# Nanobody mutations against a Bradyrhizobium DUF6894 protein

The site on this Bradyrhizobium DUF6894 domain-containing protein poses a mixed chemical problem. Aromatic and aliphatic side chains share the surface with acidic, basic and neutral polar groups, so a binder must cover hydrophobic surface without stranding charges away from water or a partner.

Target sequence: MPRFYFDYHDCNEVIIDDVGYDLSDRLAVRRLALESLGQAILDGASRNVLGQLAIEVRDAAGPVLRVSATIEMEEPRR

Starting nanobody: EVQLVESGGGLVQPGGSLRLSCAASGFLFHIFGMSWVRQAPGKGLEWIGRISNNGRTNYNPSLKSLVTISRDNSKNTLYLQMNSLRAEDTATYYCARDSYPGGGGYSDSLDDLAYWGQGTTVTVSS

Predicted starting complex, target first:
Amino acid sequence: MPRFYFDYHDCNEVIIDDVGYDLSDRLAVRRLALESLGQAILDGASRNVLGQLAIEVRDAAGPVLRVSATIEMEEPRR
Amino acid sequence: EVQLVESGGGLVQPGGSLRLSCAASGFLFHIFGMSWVRQAPGKGLEWIGRISNNGRTNYNPSLKSLVTISRDNSKNTLYLQMNSLRAEDTATYYCARDSYPGGGGYSDSLDDLAYWGQGTTVTVSS
Repeated sequence: MPRFYFDYHDCNEVIIDDVGYDLSDRLAVRRLALESLGQAILDGASRNVLGQLAIEVRDAAGPVLRVSATIEMEEPRR
Repeated sequence: EVQLVESGGGLVQPGGSLRLSCAASGFLFHIFGMSWVRQAPGKGLEWIGRISNNGRTNYNPSLKSLVTISRDNSKNTLYLQMNSLRAEDTATYYCARDSYPGGGGYSDSLDDLAYWGQGTTVTVSS
């Protein structure tokens, strides 16, 4: 089963995956990356995490997939 | 889907030791902090401790001498080692994931625990 590495970063954290996850195919990789990015966004809402959040996926041959989101908050003057 | 499944509970004699496991799936285990929480019969929830994504631990001061939390990111598994068990340690033990990547959440707040397992029961009795 192929092994994939998921590196995460946001404005506060950089976490390199030096262990990896055994996943059957690229659909499984895409699903896990997108779902995990979504979870990070939801979790960050209560802590005001803003700016870019990203997950970069690698395998033995190099980069495979990058998913990211950018959160901006602006409060108009009243 | 986030899943946390505790195991290793059972009947143990006073003074004994027990190691609980929590199998994690459906999320990137390596980026989140994890906690153990317990609930004795008829009592409220009691936070035991947490472990950050990189292995730093914080414990409930009243339990610090009795417990050790560890994790194995290669197995997506969280562990609780308990020693010198007493009848008062009879409880259902839950693992839970912190709300934040990096395990930077608050060390003793149950409000920051987003996802919980079903629990495993430990009974300490002669």

All structures and binding outcomes here are computed, and none is measured. Numbering runs sequentially along each chain, with no antibody scheme. Target residues are labelled as such, and all others belong to the nanobody. Each trial is compared with the baseline, the best design up to that point.

Trial 1. G26R in CDR1 and R97K in CDR3 together leave predicted binding essentially unchanged, and neither is kept. Position 26 only grazes target L32 with either residue. Lysine at 97 preserves the salt bridge to target D43 on the helix but loses arginine's hydrogen bond to target Q39, so the positive charge may suffice in this design.

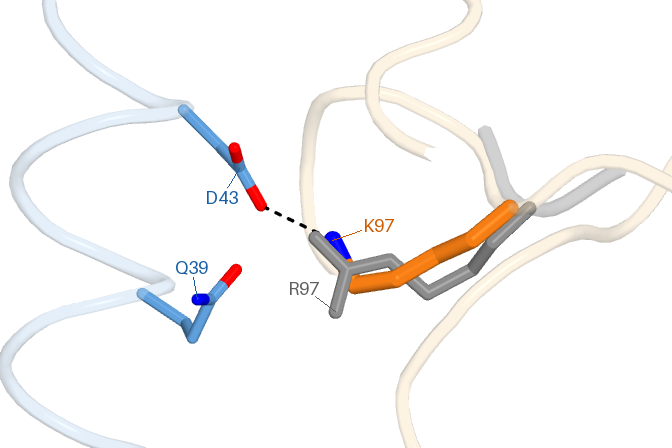
R97K beside target Q39 and D43, with the old side chain gray, the new one orange and target residues blue. In every panel, a dashed line is a polar contact in that particular model; the text follows the consensus of the predictions, so the two can differ.

Trial 2. With N53V in CDR2 and G103I in CDR3, predicted affinity rises, and both enter the baseline. Valine rests against target I15, a strand residue that asparagine hardly reaches, while I103 brushes target E13 where glycine has no stable contact. The hydrophobic pairing at 53 is a plausible contributor, but this trial cannot separate the mutations.

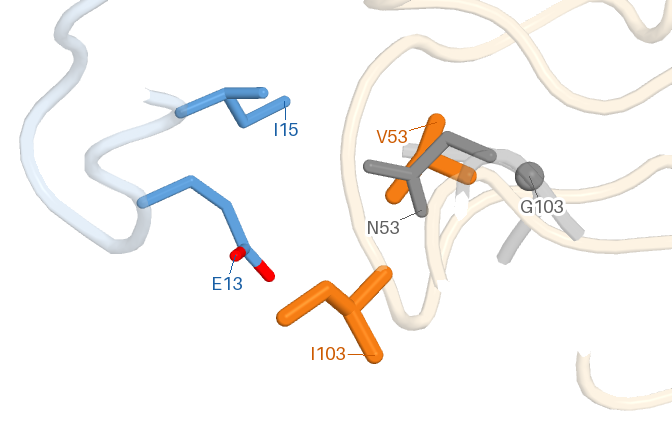
N53V and G103I with target E13 and I15.

Trial 3. H30I in CDR1 is predicted to be very harmful and is dropped. Histidine nestles among target F6, D17 and Y21, hydrogen bonding to the backbone of target F6 and to target Y21. With isoleucine, the nanobody cannot be placed reliably. The likely cause is that a branched hydrocarbon offers neither the flat ring nor its hydrogen-bonding nitrogens.

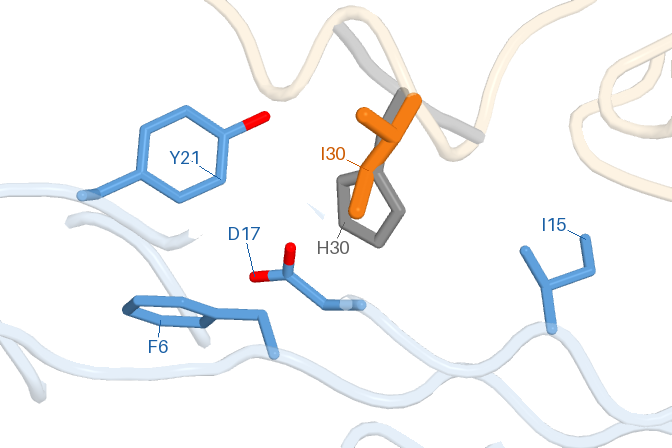
H30I among target F6, I15, D17 and Y21.

Trial 4. S99N in CDR3 makes no appreciable difference in silico, so serine stays. Serine only skims target D43, whereas asparagine packs against it and hydrogen bonds to target S46. Nearby, P101 trades target A40 for target R47, so gains and losses may cancel.

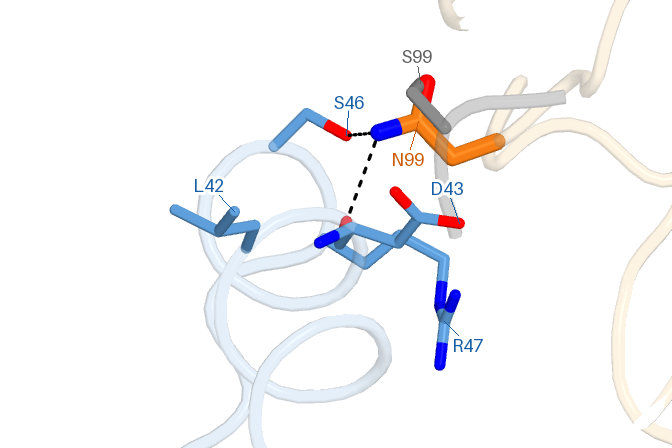
S99N with target L42, D43, S46 and R47.

Trial 5. S99H is predicted to be harmless, with no gain to carry forward. Histidine both leans on target D43 and hydrogen bonds to it, but P101 again loses target A40. A surface hydrogen bond often earns little because it replaces one to water, which may apply here.

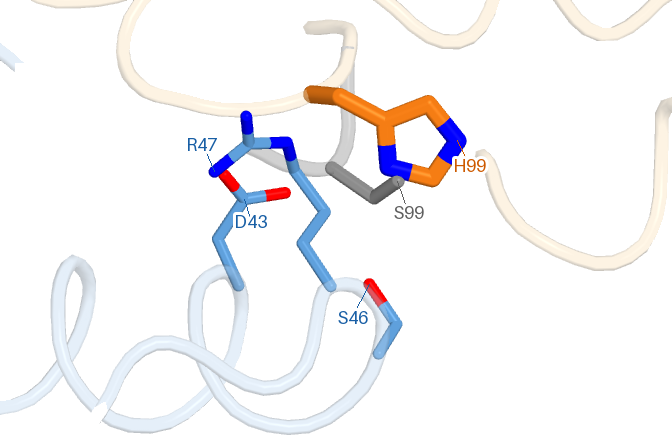
S99H beside target D43, S46 and R47.

Trial 6. After S99I, predicted affinity holds level and the baseline stands. Isoleucine lies against target D43 and R47, while P101 once more leaves target A40. Polar and nonpolar side chains fare alike, suggesting that position 99 makes few chemical demands.

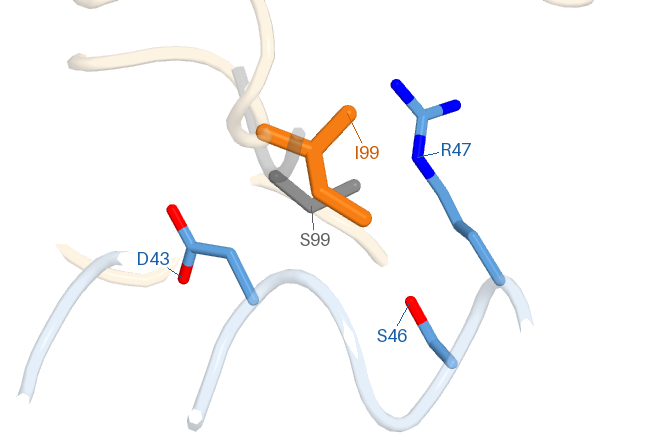
S99I beside target D43, S46 and R47.

Trial 7. Y100I in CDR3 outperforms the baseline in silico and is adopted. Tyrosine lies on target G44, R47 and V49. Isoleucine instead meets target Y8 on a strand and target A40 on the helix, and its backbone hydrogen bonds to target D43. Its neighbours adjust: S99 gains packing with target D43, P101 with target I15, and I103 with target Y8. The R97 salt bridge disappears, as do the contacts of L28 with target I55 and P101 with target A40. The smaller aliphatic side chain seems to seat the loop between strand and helix well enough to repay these losses.

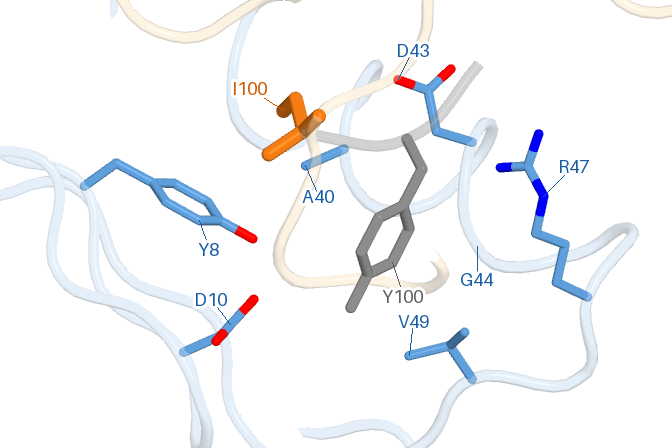
Y100I with target Y8, A40, D43, G44, R47 and V49.

Trial 8. Combining I31Y in CDR1 with S99Q in CDR3 sharply reduces predicted binding, and both are discarded. In the baseline, I31 sits against target Y8 and I15, while S99 touches target D43 and hydrogen bonds to target R47. The variant has no trustworthy binding geometry. Given the earlier tolerance at 99, crowding by the bulky tyrosine is the likelier cause, though it is not tested alone.

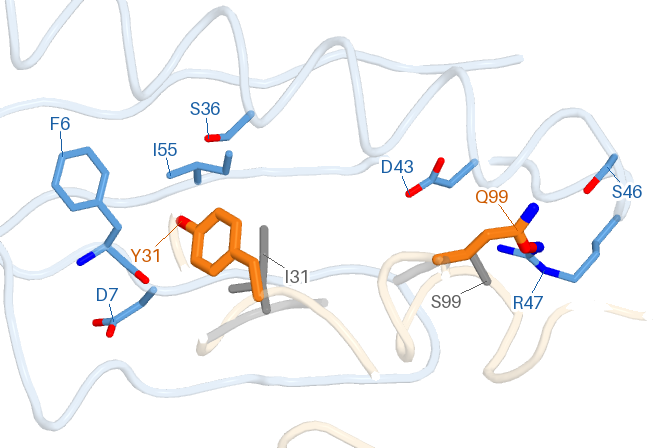
I31Y and S99Q with target F6, D7, S36, D43, S46, R47 and I55.

Trial 9. The CDR3 reversions I100Y and I103G underperform in silico, so both isoleucines remain. Tyrosine leaves target Y8 and A40 for target D43, R47 and V49. Glycine gives up the packing that I103 now makes with target Y8, A40, G44, V49 and L53, and forms a backbone hydrogen bond to target E13. The nanobody shifts, restoring the R97 salt bridge but separating P101 from target I15 and S107 from target R47. The polar gains apparently do not replace the lost packing.

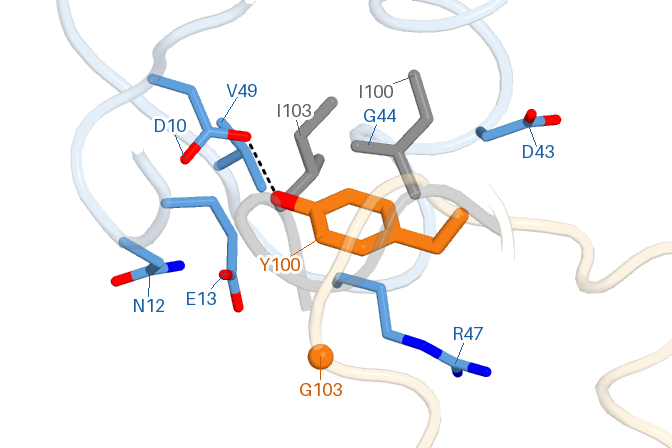
I100Y and I103G with target E13, D43, G44, R47 and V49.

Trial 10. With L28I in CDR1, predicted affinity falls steeply, and leucine is retained. Isoleucine keeps leucine's partners, target F6, Y21, L32 and S36, and even adds target I55, so the local contacts do not explain the result. In CDR3, S99 loses its packing with target D43, and I103 loses target Y8 and G44. Branching closer to the backbone may disturb the fit across the interface.

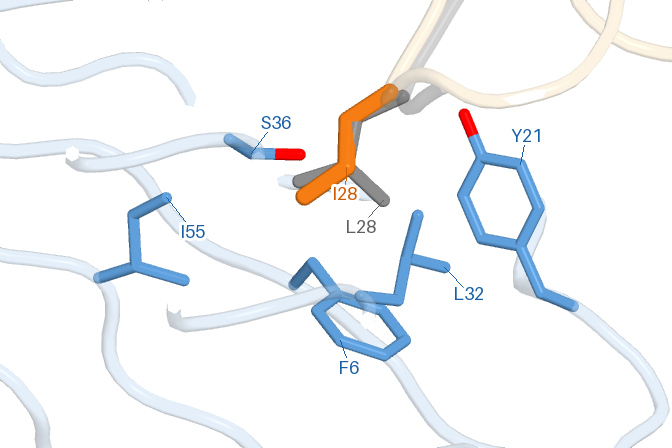
L28I among target F6, Y21, L32, S36 and I55.

Trial 11. I31L in CDR1 is predicted to be helpful and joins the baseline. Both isomers contact target Y8 and I15. Elsewhere, L28 loses target S36, I103 loses target Y8, and S107 loses its hydrogen bond to target R47. These changes do not account for the gain; leucine's shape may simply meet the strand surface with less strain.

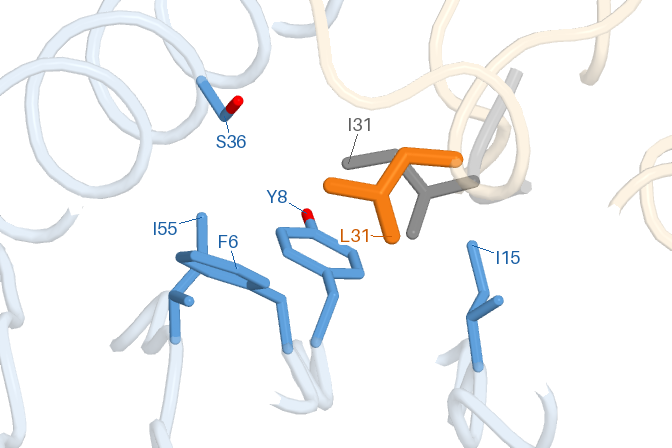
I31L with target F6, Y8, I15, S36 and I55.

Trial 12. S99R in CDR3 leaves predicted binding about where it is and is not adopted. Like serine, arginine rests against target D43, and no salt bridge appears despite their opposite charges. Proximity to an acid does not guarantee a useful ion pair.

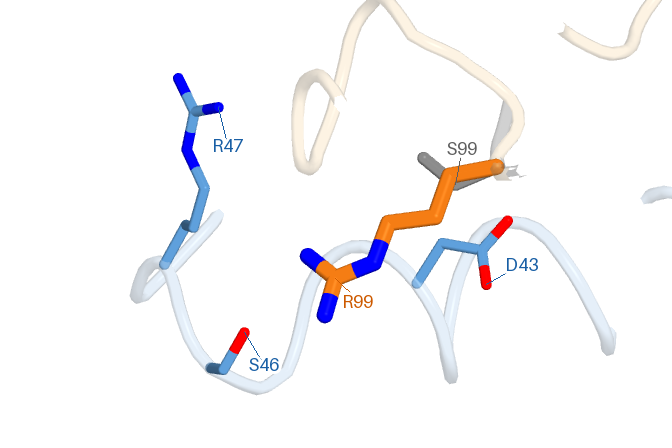
S99R near target D43, S46 and R47.

Trial 13. L28E in CDR1 greatly reduces predicted binding and is rejected. Leucine occupies a hydrophobic patch formed by target F6, Y21 and L32, and with glutamate no dependable complex emerges. Burying a carboxylate there would probably strip away its water without supplying a countercharge.

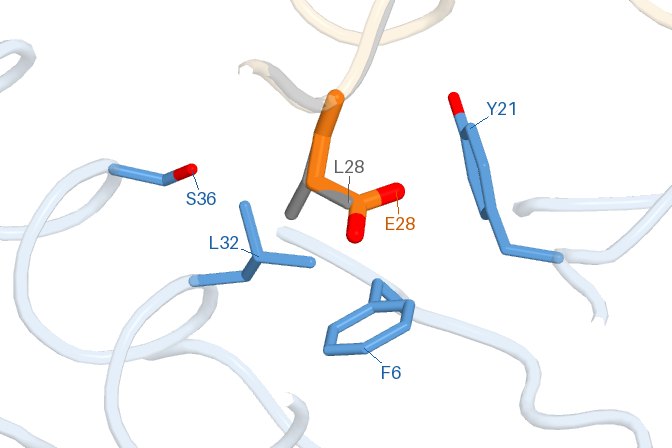
L28E laid onto the earlier design's pose, with target F6, Y21, L32 and S36.

Trial 14. R97K in CDR3, now on its own, underperforms by a wide margin in silico, so arginine stays. Arginine hydrogen bonds to target Q39, whereas lysine makes only glancing contact with target Q39 and D43. The nanobody moves: I100 leaves target Y8 and A40 to lie against target D43 and R47, and P101 returns to target A40. In trial 1, lysine keeps a salt bridge that this baseline lacks. Arginine's longer reach may now be needed to hold CDR3 in place, so tolerance in one background need not transfer to another.

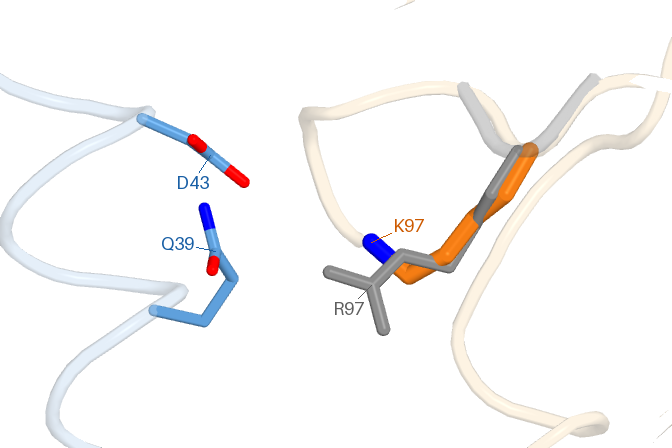
R97K with target Q39 and D43.

Trial 15. F32Y in CDR1 and S99T in CDR3 are jointly predicted to be neutral, and the baseline is unchanged. Either aromatic ring lies against target Q39, and threonine, like serine, contacts target D43. The added hydroxyl and methyl groups find no new partners.

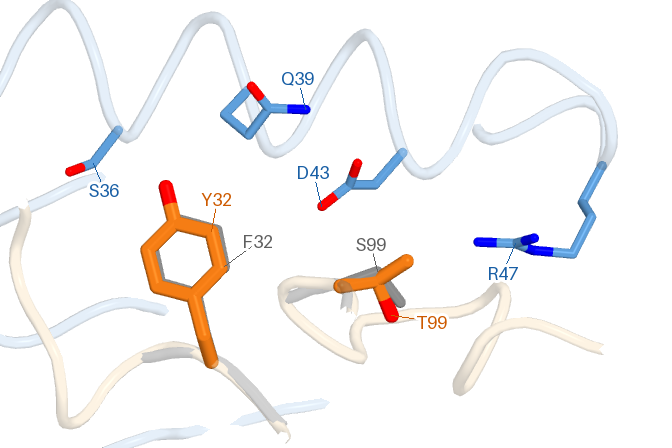
F32Y and S99T with target S36, Q39, D43 and R47.

Trial 16. When H30N in CDR1 accompanies I100K in CDR3, predicted affinity falls drastically, and neither is kept. No credible placement remains to compare with the baseline. Asparagine may fail to reproduce histidine's ring packing and hydrogen bonds around target F6 and Y21, while lysine would bring a charge to isoleucine's seat on target Y8 and A40. Either mutation, or both, could be responsible.

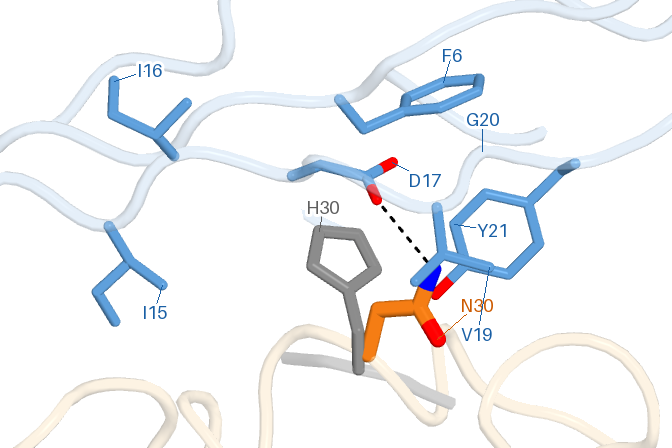
H30N with target F6, I15, D17, V19 and Y21.

The best design comes from trial 11. It carries I31L, N53V, Y100I and G103I, has a confidently modelled interface, and far outperforms the starting nanobody in silico.

Final sequence: EVQLVESGGGLVQPGGSLRLSCAASGFLFHLFGMSWVRQAPGKGLEWIGRISVNGRTNYNPSLKSLVTISRDNSKNTLYLQMNSLRAEDTATYYCARDSIPGIGGYSDSLDDLAYWGQGTTVTVSS

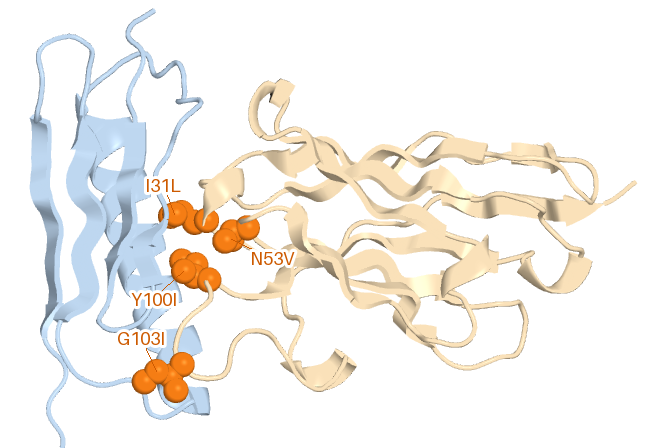
The final complex, with the target pale blue, the nanobody pale orange and side chains that differ from the start as orange spheres.

For this target, the predictions favor a closely fitted CDR1. Leucine at 28 covers target F6, Y21 and L32, histidine at 30 hydrogen bonds to target F6 and Y21, and the F29 backbone also engages target Y21. Leucine at 31 covers target Y8 and I15. Shape matters alongside hydrophobicity, since leucine is preferred to isoleucine at both 28 and 31.

In CDR3, they favor isoleucine at 100 against target Y8 and A40, supported by arginine at 97 reaching target Q39. Valine at 53 in CDR2 and isoleucine at 103 are favored as a pair, ending up against target I15 and V49 respectively. Backbone groups meet the target's charges, with I100 hydrogen bonding to target D43, and G104 and Y106 to target R47.

Position 99 accepts varied side chains without predicted benefit, and 32 appears to take either phenylalanine or tyrosine. The predictions argue against an acid or beta branching at 28, an aliphatic replacement at 30, and lysine at 97 once CDR3 is reseated. Tyrosine at 31, asparagine at 30 and lysine at 100 are also suspect, though each is tested only alongside another mutation.